# Mutating a nanobody against a translation initiation factor

The target, a translation initiation factor from Gammaproteobacteria (possibly one domain): MSSKKISLSDWQQQSSTLVYSTDSGTVTPDKTEKPAGTAFSDGFLRLKRETKGRNGKAVITIAGIAEPHDKLTDIAALLKKKCGCGGSVKDGVIEIQGDQRDTVSAELTKLGYKIKWAGG

The starting nanobody, numbered sequentially rather than by antibody convention: QVQLQESGGGLVQAGGSLRLSCAAAGRTSSIFRYGWFRQAPGKEREFVGTMRWSSGSTYYADSVKGRFIISRDNAKNTVYLQMNSLKPEDTAVYYCAALGISSATVEPYNYWGQGTQVTVSS

Modelled complex:
């Protein structure tokens, strides 16, 4: 019980205000976990607001998270809770019902991801 | 839950090197970033560097850039801070930190180790 609490903003403030290093940092292969998703070469996630089904319901898809399925499920759970809606993980892509773009972007940014919106 | 334990601190002469280790245990699959922070006596906590788990990309404070290197060993669930060309102003308690999603609250959460002392003699 010797850990110190530091607010989440300390991480975000440090990351957002310091000189940004390149995405070409050294990467050690993860031999113990197989990712379900595939990262894009520029390191940005791809978010897209789509309409699905004959009712035209909005969904947000999130691609480019090169993590195991269990971690994608954790991210989906966070987003579902924050948005108050349903969602799923399929083929390495997270789908979140609704069109709460700002909420989804904010939560992914808190986890350290960079975001690109399709058409936005 | 995630538990972090730092080790490898100690006394080293200026110009020397030291490698800190941070062993992670528990639900480590929930961790998205690891980081190193430090606090010298009478000073506020200072960001040192961070590593994004998914890509391994690193980012460093200007004061340590080019001298400190963050790396990992996934088989051991361990993150390292290699500190080279040490200076007396690097003297501090060094803390390992991890940003993840708490299983209890389903919220972003900062996990912290207890710290390890590094003393650089002039």
């Amino acid at each position: 019980m010797s850990s110190k609490k530091i607010s989440l903003s300390d991480w975000q403030q440090q990351s957002s205000t310091l000189v940004y290093s390149t995405d070409s940092g050294t990467v050690t292969p993860d031999k113990t976990e197989k990712p379900a998703g595939t990262a894009f070469s520029d390191g940005f996630l791809r978010l897209k607001r789509e309409t699905k089904g004959r009712n035209g319901k909005a969904v947000i898809t999130i691609a480019g998270i090169a993590e195991p399925h269990d971690k994608l499920t954790d991210i989906a759970a966070l987003l579902k809770k924050k948005c108050g809606c349903g969602g799923s993980v399929k083929d390495g892509v997270i789908e979140i019902q609704g069109d709460q773009r700002d909420t989804v972007s904010a939560e992914l940014t808190k986890l350290g991801y960079k975001i690109k919106w399709a058409g936005g | 839950q995630v538990q972090l334990q730092e080790s490898g601190g100690g006394l080293v002469q200026a110009g020397g090197s030291l490698r800190l280790s941070c062993a992670a245990a528990g639900r480590t699959s929930s961790i998205f970033r690891y980081g190193w922070f430090r606090q010298a006596p009478g000073k506020e906590r200072e960001f040192v560097g961070t590593m994004r788990w998914s890509s391994g990309s690193t980012y460093y404070a200007d004061s340590v850039k080019g001298r400190f290197i963050i790396s990992r060993d996934n088989a051991k669930n361990t993150v390292y801070l290699q500190m080279n060309s040490l200076k007396p102003e690097d003297t501090a308690v060094y803390y390992c930190a991890a940003l993840g999603i708490s299983s209890a609250t389903v919220e972003p959460y900062n996990y912290w180790g207890q710290g390890t002392q590094v003393t650089v003699s002039s």

All structures and binding outcomes here were predicted by computation, not measured.

## Mutant 1

R33K/Y109T replaced CDR1's R33, which rested against target W11, and CDR3's Y109, which had no lasting contact. The modeled complex suggested that binding matched the starting design's, so neither mutation was kept.

K33 still met target W11 and hydrogen-bonded to its backbone, while binder P108 lost target L8 as the pose shifted. Lysine, also long and positive, probably stood in for arginine.

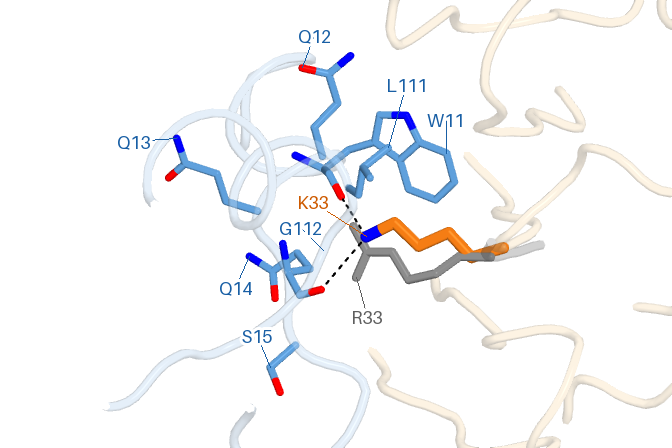
R33K near target W11 and Q14, with the old side chain gray, the new one orange and the target blue. In every panel, a dashed line is a polar contact in that particular model; some don't hold up in repeat predictions, and the text doesn't count them.

## Mutant 2

S54T/L99V/V106I/Y109S changed CDR2's S54, hydrogen-bonded to target E67, and three CDR3 residues: L99, against target L8, W11 and L111; V106, against target A77, L78 and K81; and the unengaged Y109. Following these mutations, the complex was predicted to be less stable.

No reliable pose emerged, so contacts could not explain why.

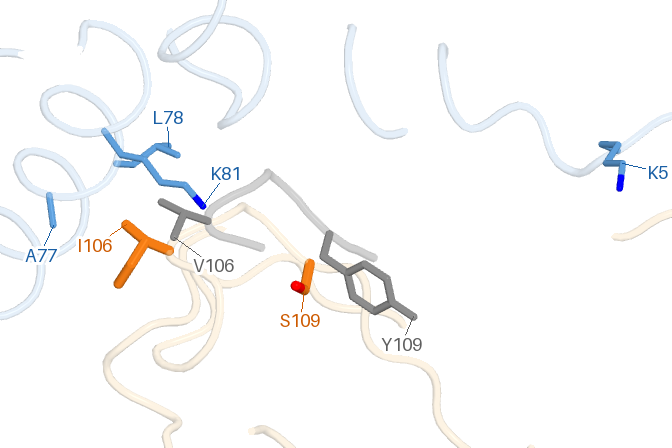
V106I/Y109S with target K5, A77, L78 and K81.

## Mutant 3

S29V/G35F altered CDR1, where S29 grazed target K71 and G35 grazed target W11. This pair tended to worsen predicted binding.

The nanobody's placement became uncertain. A phenyl ring may have crowded the space glycine left beside the target's tryptophan.

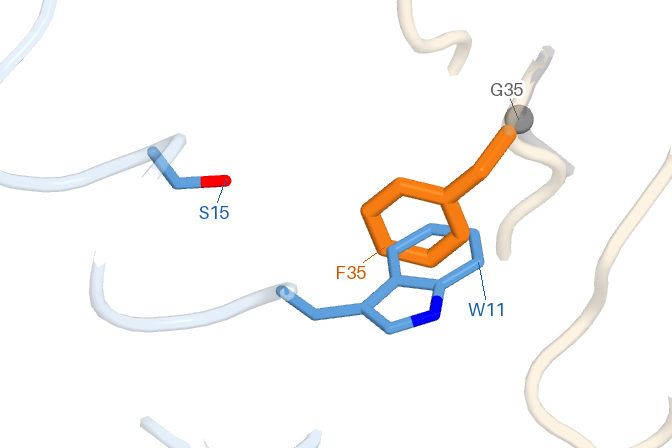
G35F laid onto the earlier pose, near target W11 and S15.

## Mutant 4

G35Q/S54T enlarged the glycine beside target W11 and the serine against target E67. Introducing them was predicted to lower binding sharply.

The model gave no dependable pose. Crowding at binder position 35 was again plausible, but S54T had also appeared in an earlier loss.

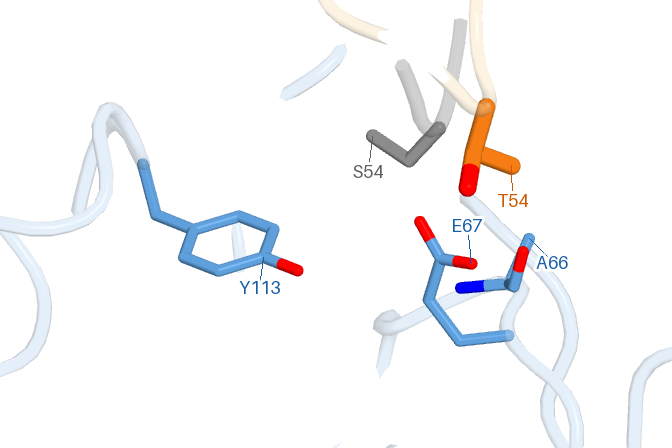
S54T laid onto the earlier pose, near target A66, E67 and Y113.

## Mutant 5

S29E/S30W/G35F/Y59E replaced CDR1 residues that brushed target K71, D74 and W11, plus CDR2's Y59, which lay against target L18 and S21. This mutant was expected to bind far more weakly than the current lead.

Its pose was unresolved. Bulk at binder position 35, or a charge beside the target's nonpolar L18, could have contributed.

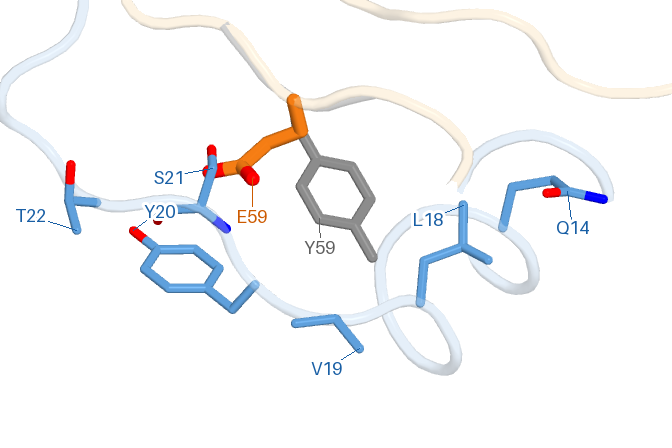
Y59E laid onto the earlier pose, near target L18, Y20 and S21.

## Mutant 6

S57A/V106A/P108I/N110D changed CDR2's unengaged S57 and a stretch of CDR3. There, V106 met target A77, L78 and K81, P108 met target L8, L78 and K110, and N110 hydrogen-bonded to target I6 and W11. Modeling suggested that the mutations greatly loosened binding.

No trustworthy pose remained, perhaps because neighboring CDR3 contacts were disturbed together.

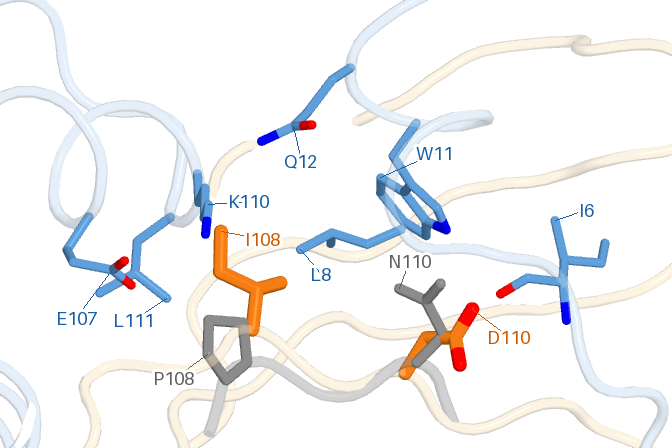
P108I/N110D laid onto the earlier pose, near target I6, L8 and W11.

## Mutant 7

In S55G/Y59L/L99F/Y109Q, CDR2's S55 had skimmed target V27, Y59 had met target L18 and S21, L99 had met target L8, W11 and L111, and Y109 had been unengaged. Following these mutations, the complex was predicted to be more stable, and this mutant became the current lead.

G55's backbone hydrogen-bonded to target S24, L59 nestled against target I6, L18, V19 and Y20, and F99 retained target W11 and L111. In the shifted pose, binder W53 gained a hydrogen bond to target E67, while framework R45 and W112 lost target I6. A closer fit between CDR2 and the target's loop may explain the gain, though no mutation was isolated.

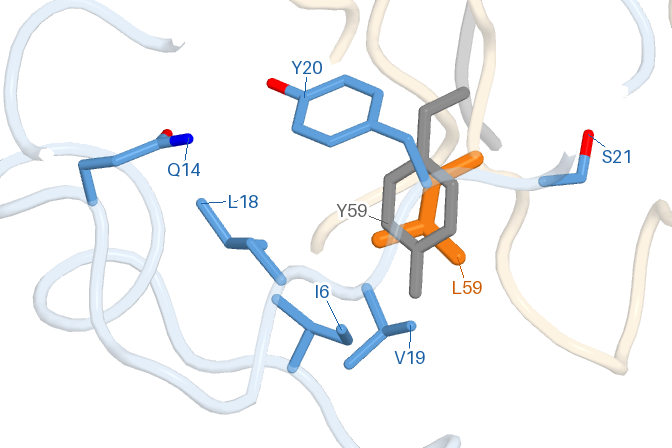
Y59L with target I6, L18, V19 and Y20.

## Mutant 8

R33A/G55T/F99L/N110A replaced R33, now hydrogen-bonded to target Q14 and the backbones of target W11 and K110; G55, bonded to target S24; F99, against target W11 and L111; and N110, against target Q12. The combination tended to worsen predicted binding.

A33 only grazed target W11, and T55 lost the bond to target S24. L99 kept its predecessor's partners, and A110 met target L8. The lost hydrogen bonds probably outweighed new ones from binder S54.

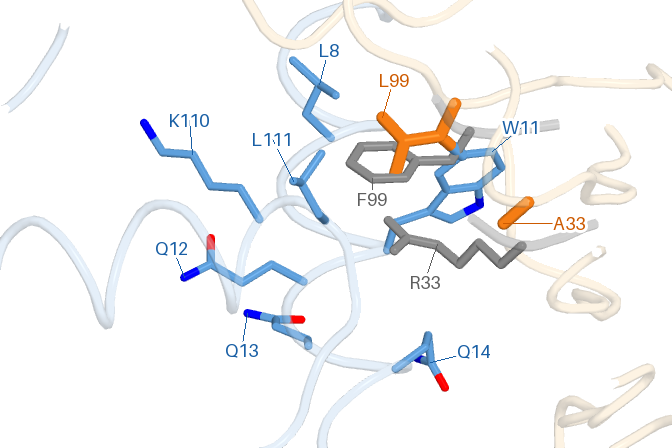
R33A/F99L with target W11, Q14 and L111.

## Mutant 9

I31Y/G56T/T58L/E107Y changed CDR1's I31 and CDR2's G56 and T58, whose backbones bonded to target K71, G25 and S21 respectively, and CDR3's E107, salt-bridged to target K81 and K82. Introducing them was predicted to lower binding greatly.

No convincing pose appeared. Larger residues may have disrupted the backbone pairing, and tyrosine could not supply glutamate's charge.

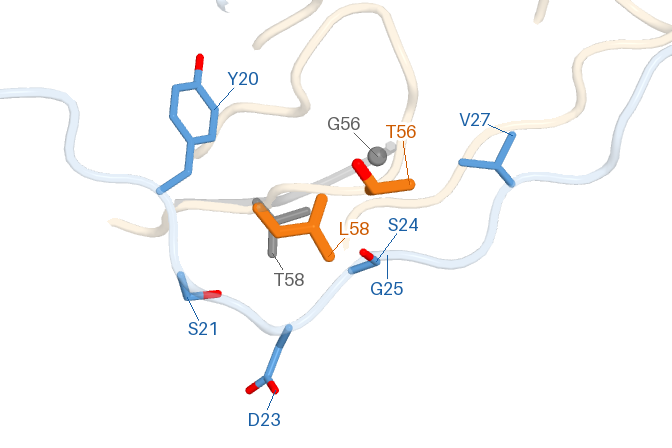
G56T/T58L laid onto the earlier pose, near target S21 and G25.

## Mutant 10

V106A/N110D altered CDR3 where valine touched target A77, L78 and K81 and asparagine touched target Q12. The mutant was expected to bind more weakly than the current lead.

A106 reached only target A77, and D110 hydrogen-bonded to target S7 and the backbone of L8. The pose moved, and binder F99 lost target W11. Reduced nonpolar packing overall may have cost more than the new bonds supplied.

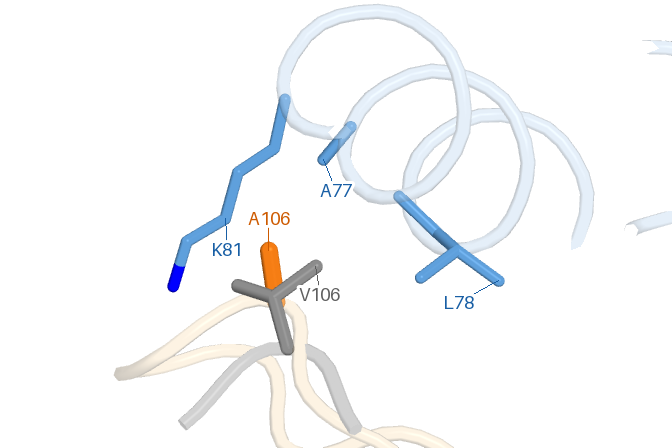
V106A with target A77, L78 and K81.

## Mutant 11

V106Y/P108Y replaced the same valine and a CDR3 proline that now only brushed target L78. The modeled complex suggested tighter binding, and this mutant became the current lead.

Y106 touched only target A77, but Y108 lay against target L78, K82, E107, K110 and L111, hydrogen-bonding to that glutamate's side chain and backbone. Its ring plausibly filled space between the target's helices while its hydroxyl found polar partners, although neither tyrosine was tested alone.

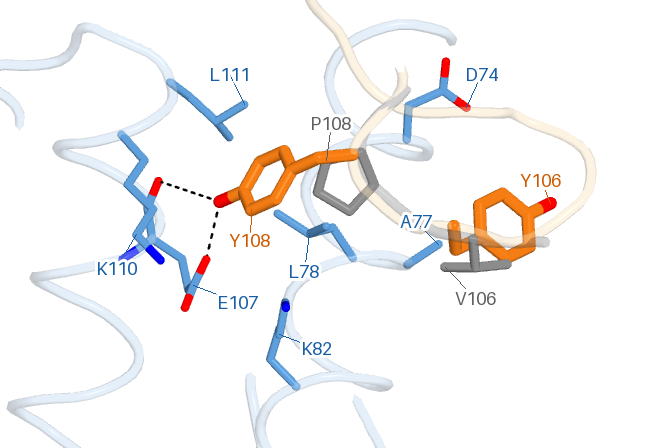
V106Y/P108Y with target A77, L78, E107 and L111.

## Mutant 12

T50L/E107D changed CDR2's T50, against target W11 and Y20, and binder E107, salt-bridged to target K81. Following these mutations, the predicted complex was about equally stable, and the current lead stayed.

L50 kept only target W11, while D107 paired with target K81 and K82. Preserved negative charge may have cushioned the lost packing.

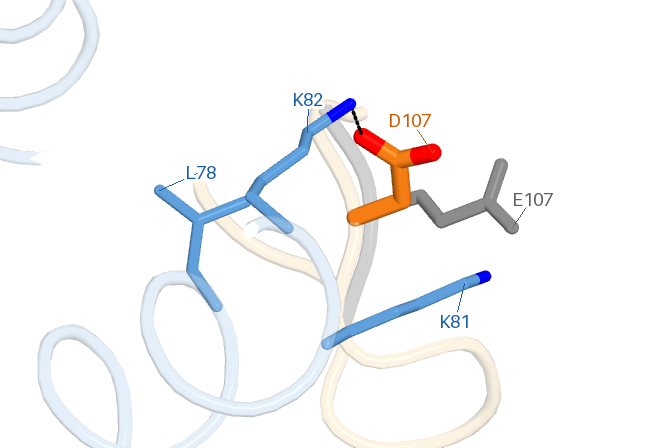
Binder E107D with target L78, K81 and K82.

## Mutant 13

S29G/R33S/G35D/G56Q replaced S29 and G56, backbone-bonded to target K71 and G25 respectively; R33, which held target W11 and Q14; and G35, beside that tryptophan. Together they tended to worsen predicted binding severely.

The pose shifted, S33 and Q56 had no lasting partners, and G29 merely grazed target K71. D35 pressed against target W11, probably a poor setting for a negative charge.

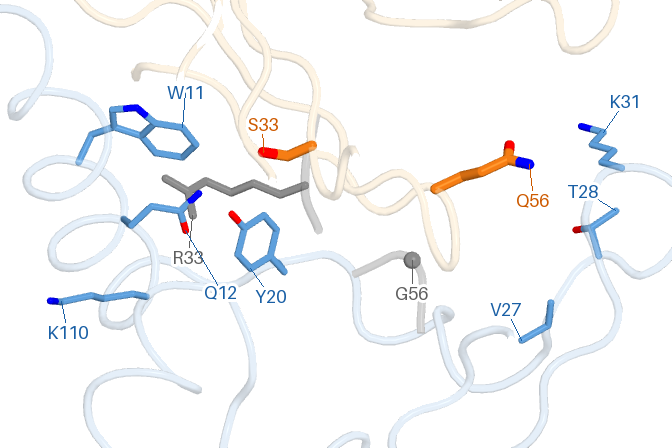
R33S/G56Q with target W11, Y20 and V27.

## Mutant 14

R27H/F32V altered CDR1, where R27 formed a salt bridge with target D74 and F32 sat among target K71, I75, L111 and Y113. Introducing the pair was predicted to lower binding.

H27 made no persistent contact, and V32 reached only target L111. Mostly neutral histidine and small valine likely lacked the charge and reach of the originals.

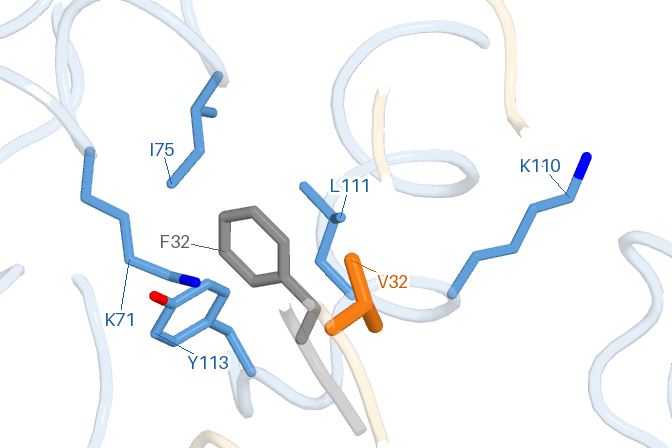
F32V with target K71, I75, L111 and Y113.

## Mutant 15

S29A/S30H changed CDR1's S29, backbone-bonded to target K71, and S30, which skimmed target D74. This mutant was expected to bind more weakly than the current lead.

A29 kept the bond, while H30 touched target D70 and hydrogen-bonded to target D74. However, binder R33 lost its hydrogen bond to target Q14, and binder L59 lost target V19. These distant losses may have outweighed the local gain.

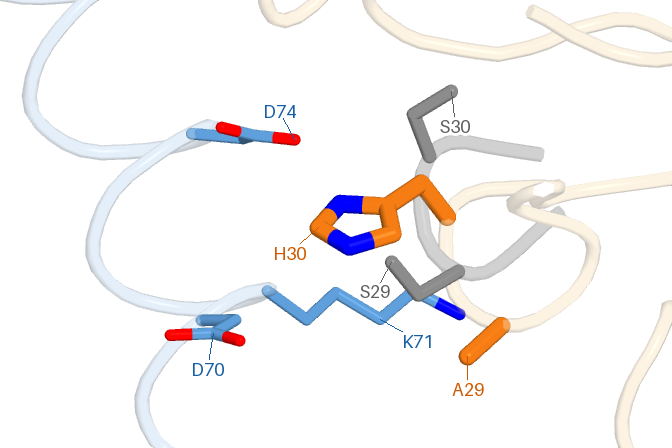
S29A/S30H with target D70, K71 and D74.

## What this target wants from a binder

Mutant 11 was the best design, with far better predicted binding than the start and a moderately confident modeled interface. It carried S55G/Y59L/L99F/V106Y/P108Y/Y109Q.

Its sequence: QVQLQESGGGLVQAGGSLRLSCAAAGRTSSIFRYGWFRQAPGKEREFVGTMRWSGGSTLYADSVKGRFIISRDNAKNTVYLQMNSLKPEDTAVYYCAAFGISSATYEYQNYWGQGTQVTVSS

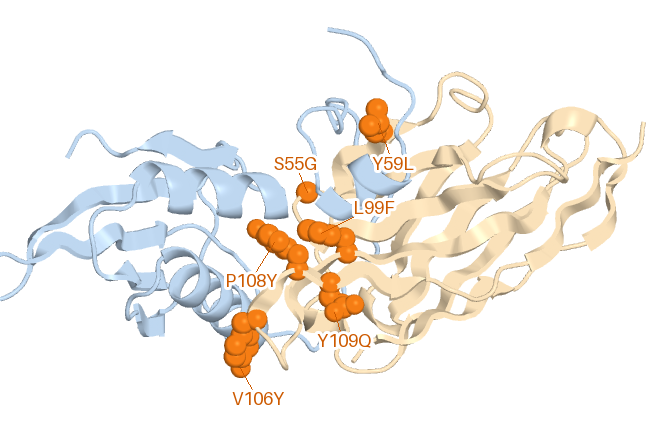
The final complex, with the target pale blue, the binder pale orange and side chains that differ from the start as orange spheres.

The predictions favored aromatic or nonpolar binder residues against the target's helices: F32, I101 and Y108 around target I75, L78 and L111, and F99 on target W11. They favored complementary charges, with binder R27 facing target D74 and an acid at binder 107 facing target K81, plus a long, basic residue at binder 33 beside target W11. Along the target's L18–G25 loop, they favored leucine at binder 59 and glycines at 55 and 56, whose backbones formed hydrogen bonds.

They disfavored mutants that enlarged binder G35, shrank F32, cut R33 to alanine or serine, or replaced G56 or N110. Because mutations always came in groups, these preferences for individual positions remain inferences.